Designing a Minibinder for an Anti-Sigma B Factor Antagonist

A phenylalanine on the target, an anti-sigma B factor antagonist from Alteromonadales, gathers nonpolar side chains from the starting binder's first two helices. Around it lie a hydrophobic patch and a rim with polar and charged residues. All structures and binding outcomes here are computed rather than measured.

Target sequence: MNTESEKHTVLTPENLTIYEALEIQVLFATALTQHQKIEVNLSQVTEIDCAGLQLMVALKRDALKQKKSMIYTAHSREVIALLALFNMTQFFGDPVVL

Starting binder: DEELEEIFKPFFEEMDKEQLKKVVKLLLKDAEKAKSLELFGEPVGLLKKIKERFKKTKESEELQKLAEKANELVEADESDPEEAKKAVKILANN

This is the structural model for those sequences.
């Protein structure tokens, strides 16, 4: 059995706010122990606050520290607007489709 | 998380006055949410990082009022946890 076949997973959070931050941190930390590549699909995110943006930065940093791959995909309108407000649209290095 | 806060600092330095005003308002709203969850401290960390930017942008009356509210929260957090909780309540009600 080749464990490399389980290298990829997709997480699809519904909201990125201070209310969800701890739960998402735990889910992501667990995914990092089990997978080499983690996709965080943002298509269902209808609410994001500054804590959510801080979380996005922290998760990308945590993956890099463990030499694992993490990407954000399918950015919702709300996520795009917050990134633009902070001038951080390009910070993560992941494609943002308008 | 001090490392995370340092990542945001250059972005805060590049914000124009309208961006800074909007971001500070969002951070103040986050402080209100954090009070209800007893997670006080996280939104204040970013406010501490943009405190120098407040000094540079005190030309707008609206921004000066936001900077005063944010500074009250920062000073309360540094001095006494009970004073920090009071400051968050005052900001949330005003």
């Amino acid at each position: 059995m080749n464990t490399e076949s389980e290298k990829h997973t997709v997480l699809t959070p519904e909201n990125l706010t201070i209310y969800e931050a701890l739960e998402i941190q735990v889910l992501f930390a667990t995914a990092l122990t089990q997978h080499q590549k983690i996709e965080v699909n943002l298509s269902q995110v209808t609410e994001i606050d500054c804590a959510g943006l801080q979380l996005m930065v922290a998760l990308k940093r945590d993956a890099l520290k463990q030499k694992k791959s993490m990407i954000y995909t399918a950015h919702s309108r709300e996520v795009i607007a917050l990134l633009a407000l902070f001038n951080m649209t390009q910070f993560f290095g992941d494609p943002v489709v308008l | 998380d001090e490392e995370l806060e340092e990542i945001f600092k250059p972005f805060f330095e590049e914000m124009d006055k309208e961006q800074l005003k909007k971001v500070v308002k969002l951070l103040l709203k986050d402080a209100e949410k954090a009070k209800s969850l007893e997670l006080f401290g996280e939104p204040v960390g970013l406010l501490k990082k943009i405190k120098e930017r407040f000094k540079k942008t005190k030309e707008s009356e609206e921004l000066q009022k936001l900077a005063e509210k944010a500074n009250e929260l920062v000073e309360a957090d540094e001095s006494d946890p009970e004073e920090a909780k009071k400051a968050v309540k005052i900001l949330a009600n005003n």

That phenylalanine is target F86. Each trial mutates the binder and compares the variant with the best design so far.

Trial 1. Does predicted binding rise after E42D?

Result: No, it stays about flat, and the mutation is dropped. In binder helix 3, both glutamate and the shorter aspartate only graze target Q54. Binder D30 stops packing against target C50 and binder K33 loses its salt bridge to target D49, at no apparent cost.

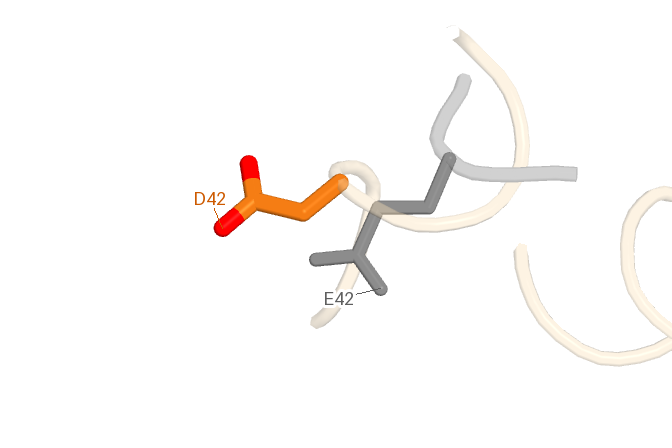
E42D, with the old side chain gray and the new one orange; target residues are blue in close-ups, but none is near enough to appear here. Throughout, dashed lines are the polar contacts of just the one model drawn; a bond that most other predictions lack is treated as absent in the text.

Trial 2. Would a variant with L4T, F11M and E14Q be preferred for engaging the target?

Result: No, the starting design is predicted to bind far better and stays. In its helix 1, L4 rests against target Q54, V57 and A58, F11 covers target N87, M88 and F91, and E14 skims target N87. The variant cannot be placed reliably. Reduced hydrophobic packing at positions 4 and 11 is a plausible cause, though no mutation is isolated.

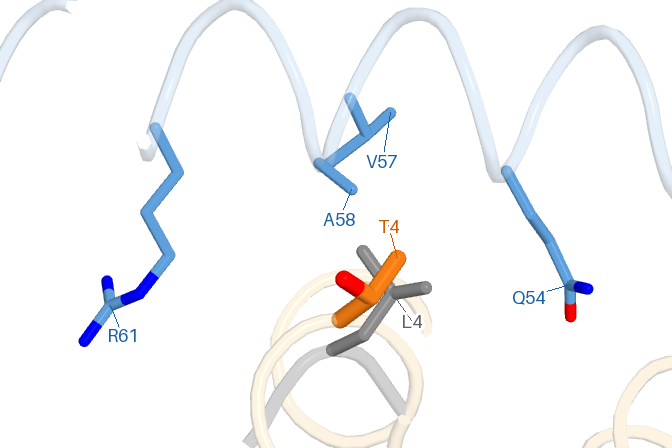
L4T beside target Q54, V57, A58 and R61.

Trial 3. Do L37P and E42R strengthen or weaken the complex?

Result: They strengthen the modelled complex greatly, and both are carried forward. In helix 3, proline gives up leucine's contacts with target I18 and Y19, while binder L39 now meets target L22. Where glutamate hardly reached the target, R42 hydrogen-bonds to target Q25 and, through its own backbone, to target Q54. The contacts lost in trial 1 disappear again. Arginine's reach and a local adjustment around proline may both help, but their shares cannot be separated.

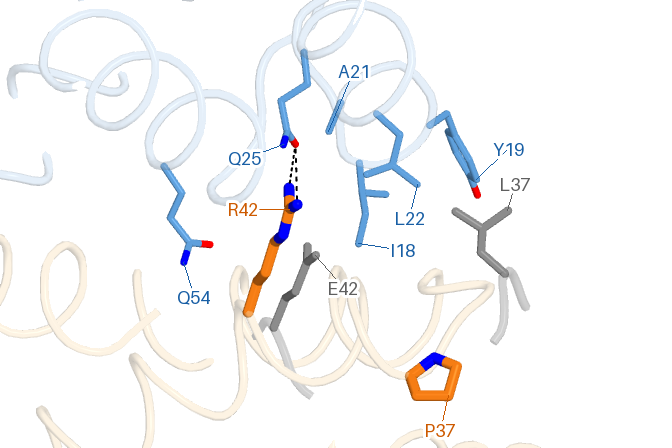
E42R and L37P with target I18, Y19, A21, L22, Q25 and Q54.

Trial 4. What do K17Y, K33R and K35E do to binding?

Result: They leave predicted binding about unchanged and are not kept. In helix 2, position 17 has no lasting target contact either way, and arginine at 33 lies against target I18 and Y19 as lysine does. The new loop residue E35 just brushes target Y19, and binder D30 loses its hydrogen bond to the backbone of target C50.

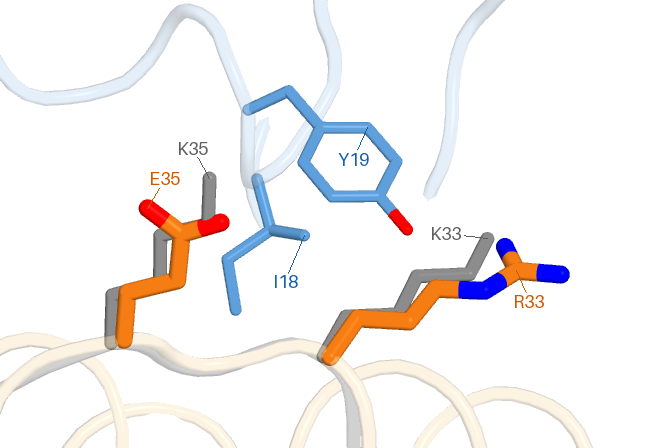
K33R and K35E near target I18 and Y19.

Trial 5. True or false: D30P with K35D strengthens binding?

Result: False; predicted binding gets far weaker, and the pair is discarded. Despite sitting near the like-charged target D49, D30 in binder helix 2 hydrogen-bonds to the backbone of target C50 and A51. Proline holds no steady contact, nor does either residue at 35. Binder Q19 also lets go of target L85, and binder K33 of target I18. Proline is the likelier culprit, since it cannot make those bonds and tends to distort helices.

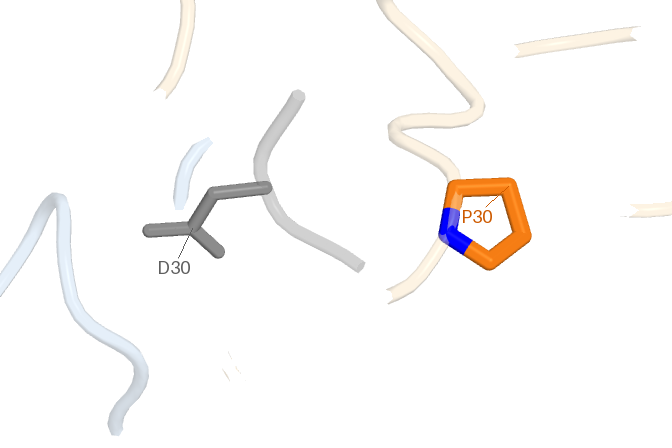
D30P, with the old binder laid onto the new pose and no target residue near enough to draw.

Trial 6. Are D1I and F8N a help, a hindrance, or neither?

Result: A large predicted hindrance, so neither is kept. Binder D1, at the chain's tip, forms a salt bridge with target R61, and F8 in helix 1 nestles among target L53, Q54, V57, F86 and M88. The variant has no dependable pose. Isoleucine cannot pair charges, and small, polar asparagine seems ill suited to that hydrophobic patch, so either could contribute.

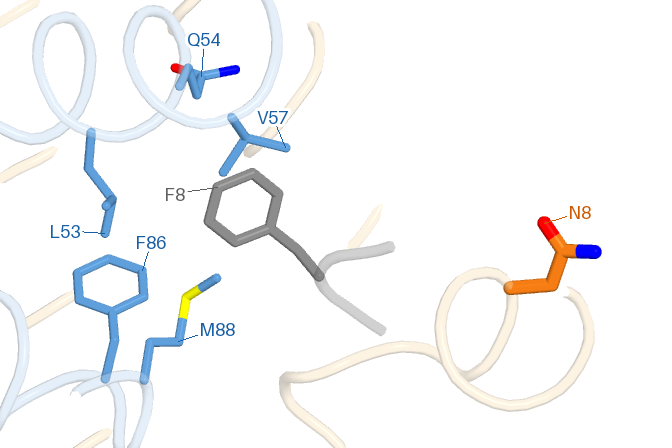
F8N, laid onto the earlier design's pose, with target L53, Q54, V57, F86 and M88.

Trial 7. Does predicted binding rise after K35E, F54L and E68K?

Result: Yes, it rises, and all three join the best design so far. Binder E35 lightly touches target Y19, where lysine had no lasting contact. Binder positions 54, in helix 3, and 68, in helix 4, have no steady target contact before or after. The contacts do not explain this gain.

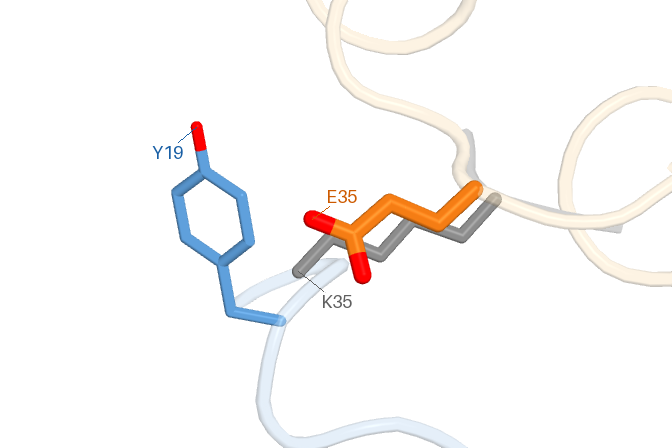
K35E next to target Y19.

Trial 8. Would a variant with E3Q, F8H and Q19S be preferred?

Result: No, the best design so far is predicted to bind far better and stands. Its E3, in helix 1, forms salt bridges with target R61 and K65, its F8 occupies the hydrophobic patch, and its Q19, in helix 2, hydrogen-bonds to target N87 and the backbone of target L85. No trustworthy pose emerges for the variant. The missing charge, more polar ring and shorter serine are all possible reasons.

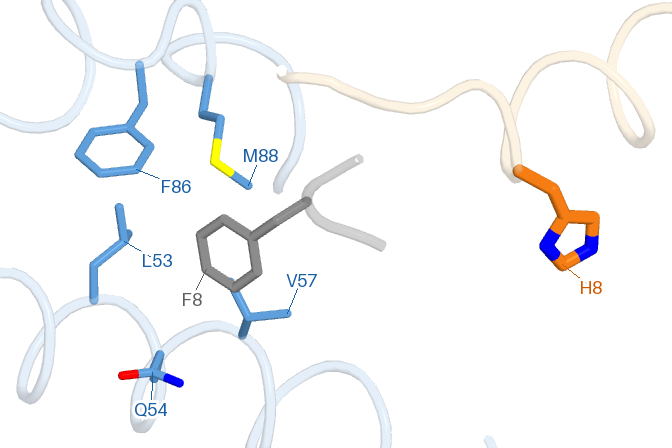
F8H, laid onto the earlier design's pose, with target L53, Q54, V57, F86 and M88.

Trial 9. Do E3S and R42F strengthen or weaken the complex?

Result: They do neither in the prediction and are set aside. Serine loses the salt bridges to target R61 and K65. Binder D1 also loses its bridge, and binder D30 its bond to target C50, although the backbone of binder E2 now bonds to target R61. F42 keeps the backbone bond to target Q54 and trades the bond to target Q25 for packing against target A21, A51, Q54 and L55. That packing may offset the polar losses.

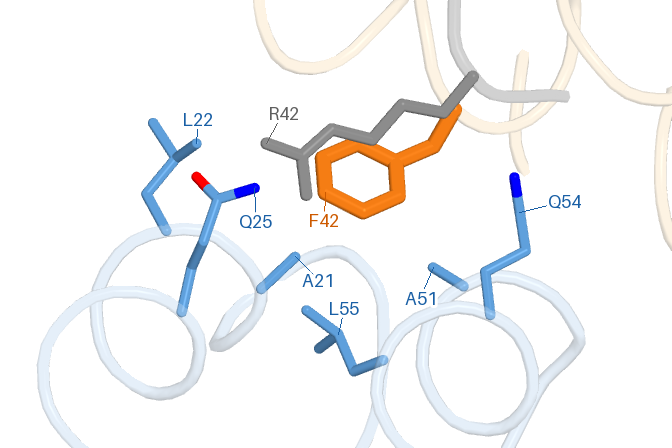
R42F among target A21, L22, Q25, A51, Q54 and L55.

Trial 10. What does M15L do to binding?

Result: It leaves computed binding much the same, so methionine stays. From the loop between binder helices 1 and 2, either side chain leans on target F86, suggesting that both supply enough nonpolar surface.

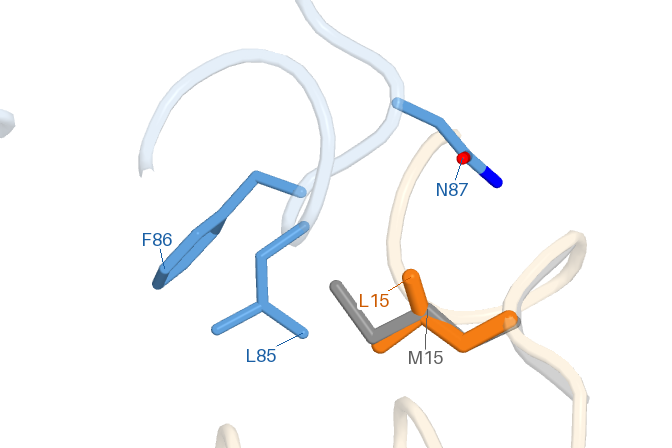
M15L with target L85, F86 and N87.

Trial 11. True or false: K33R strengthens binding?

Result: True, predicted binding improves, and the mutation is carried forward. Lysine lies against target I18 and Y19, arginine against Y19 alone. Arginine's flat, charged end may suit the aromatic ring, but the contacts do not establish why it helps. The same mutation brings no net gain in trial 4, so its benefit may depend on the rest of the sequence.

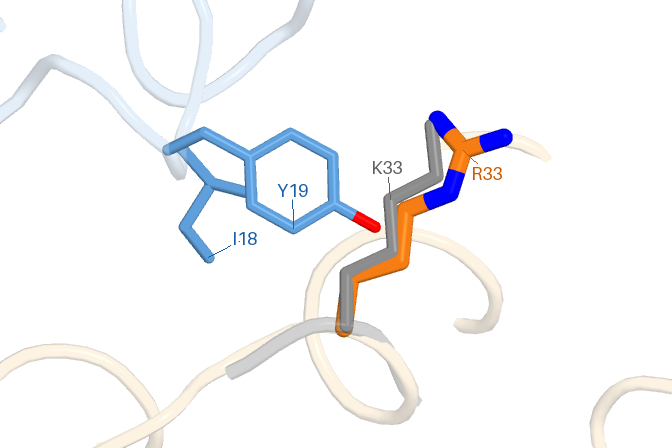
K33R beside target I18 and Y19.

Trial 12. What is the verdict on L4I with V23Y: help, hindrance, or neither?

Result: A large predicted hindrance, and both are dropped. Isoleucine at 4 keeps target V57 and A58 but exchanges Q54 for R61. In helix 2, valine at 23 touches target L85 and F86, whereas tyrosine touches C50 and F86. Binder D30 loses contact with target I18, and binder R42 its backbone bond to target Q54. Tyrosine's bulk or isoleucine's different branching may shift how the binder sits.

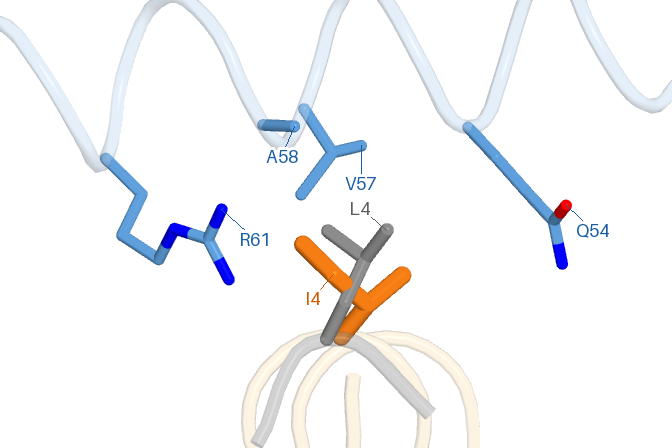
L4I with target Q54, V57, A58 and R61.

Trial 13. Does predicted binding rise after F8L, Q19I and E38Y?

Result: No, it falls steeply, and none is kept. The variant's placement is uncertain. Leucine is nonpolar but lacks the broad ring of binder F8, and isoleucine cannot reproduce glutamine's hydrogen bonds to target L85 and N87. Binder E38, in helix 3, only skirts target L22 and Q25, making the first two mutations the likelier causes.

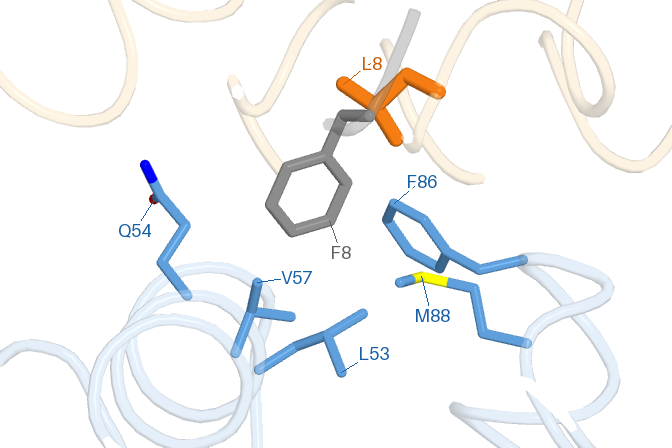
F8L, laid onto the earlier design's pose, with target L53, Q54, V57, F86 and M88.

Trial 14. Would a variant with F12L, K22E and R42K be preferred?

Result: No, the best design so far is expected to bind better and is retained. Position 12 in helix 1 still meets target F86, and position 22 in helix 2 still meets target L85. K42 keeps the backbone bond to target Q54 but loses target Q25, which binder E38 now hydrogen-bonds while packing against target L22. The smaller leucine, the charge reversal or the loss of arginine could each be responsible.

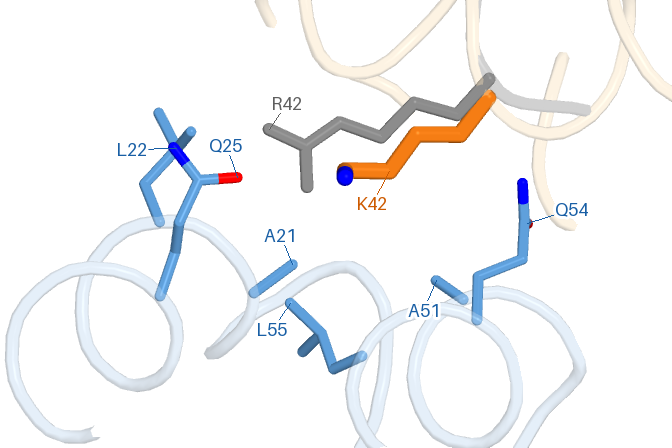
R42K among target A21, L22, Q25, A51, Q54 and L55.

Trial 15. Does D1N strengthen or weaken the complex?

Result: It does neither to the modelled complex, and aspartate stays. A hydrogen bond replaces the salt bridge to target R61, and binder L4 slips off target Q54. The charge at position 1 appears dispensable.

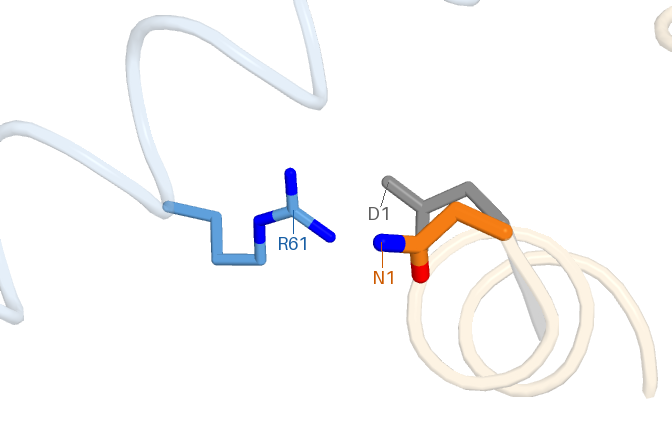
D1N next to target R61.

Trial 16. What do E3D, K22L and L27Y do to binding?

Result: They severely impair predicted binding and are discarded. Aspartate at 3 keeps the salt bridge to target K65 but loses R61, and leucine at 22 contacts target L85 as lysine does. In helix 2, tyrosine at 27 keeps target C50 and adds F86, while binder R42 loses its backbone bond to target Q54. As in trial 12, a tyrosine may crowd this face, though it is not tested alone.

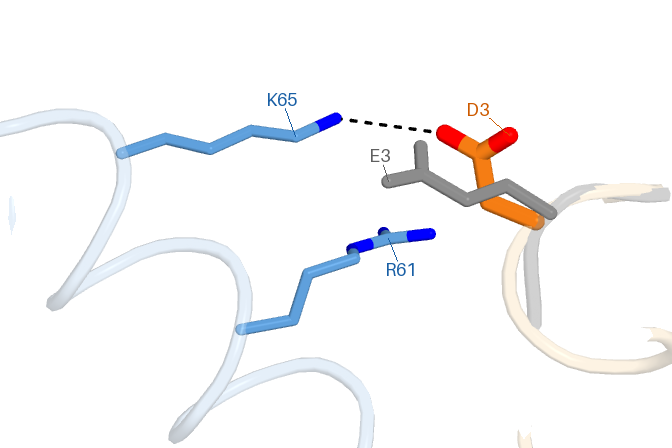
E3D with target R61 and K65.

Trial 17. True or false: E3Q with M15E strengthens binding?

Result: False; computed binding gets far weaker, and neither is kept. The variant finds no reliable position on the target. Glutamine removes the charge facing target R61 and K65, while glutamate puts a charge where methionine meets target F86. Since trial 9 tolerates an uncharged position 3, albeit alongside another mutation, M15E is the stronger suspect.

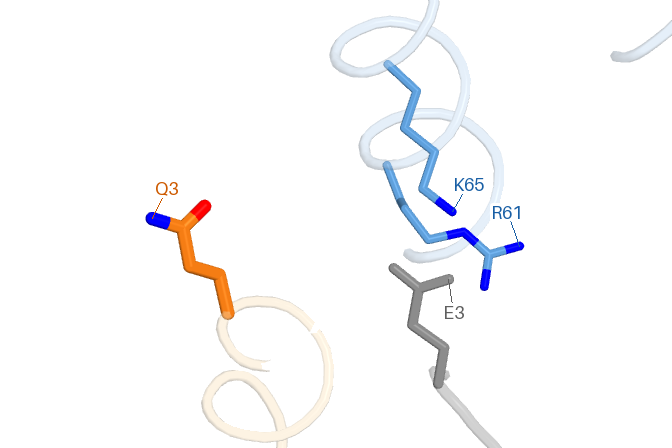
E3Q, laid onto the earlier design's pose, with target R61 and K65.

Trial 18. Is E3D alone a help, a hindrance, or neither?

Result: Neither, by the prediction, so glutamate stays. This time the shorter side chain keeps the salt bridge to target R61 and loses K65. This suggests that the drop in trial 16 involves K22L, L27Y or both.

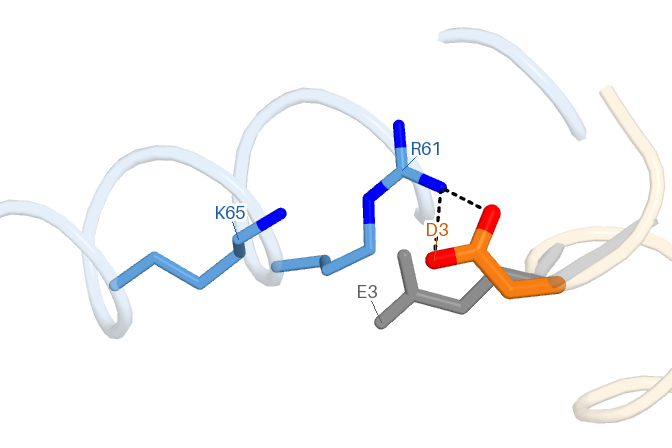
E3D beside target R61 and K65.

The best design overall comes from trial 11. It carries K33R, K35E, L37P, E42R, F54L and E68K, and is predicted to bind far better than the start, with a confidently modelled interface.

Final binder: DEELEEIFKPFFEEMDKEQLKKVVKLLLKDAERAESPELFGRPVGLLKKIKERLKKTKESEELQKLAKKANELVEADESDPEEAKKAVKILANN

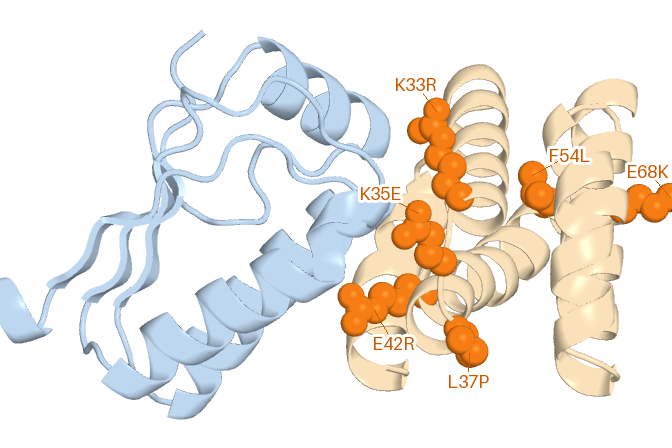
The whole final complex, with the target pale blue, the binder pale orange and side chains that differ from the start as orange spheres.

The predictions favor a nonpolar binder face over target V57, L85, F86, M88 and F91: leucine at 4, isoleucine at 7, phenylalanines at 8, 11 and 12, methionine or leucine at 15, and valine at 23. Every variant replacing binder F8 fares far worse, although each carries other mutations too.

Around that face, they favor hydrogen bonds to the target backbone from binder Q19 and D30, and arginine at 33 against target Y19. Position 42 seems to want a side chain that reaches the target: arginine, introduced together with P37, or possibly phenylalanine. Binder positions 1 and 3, near target R61 and K65, are more forgiving, accepting asparagine and aspartate respectively. Judging from combined mutations, the predictions argue against proline at 30, a negative charge at 15, tyrosine at 23 or 27, and smaller or more polar replacements along the hydrophobic face of helix 1.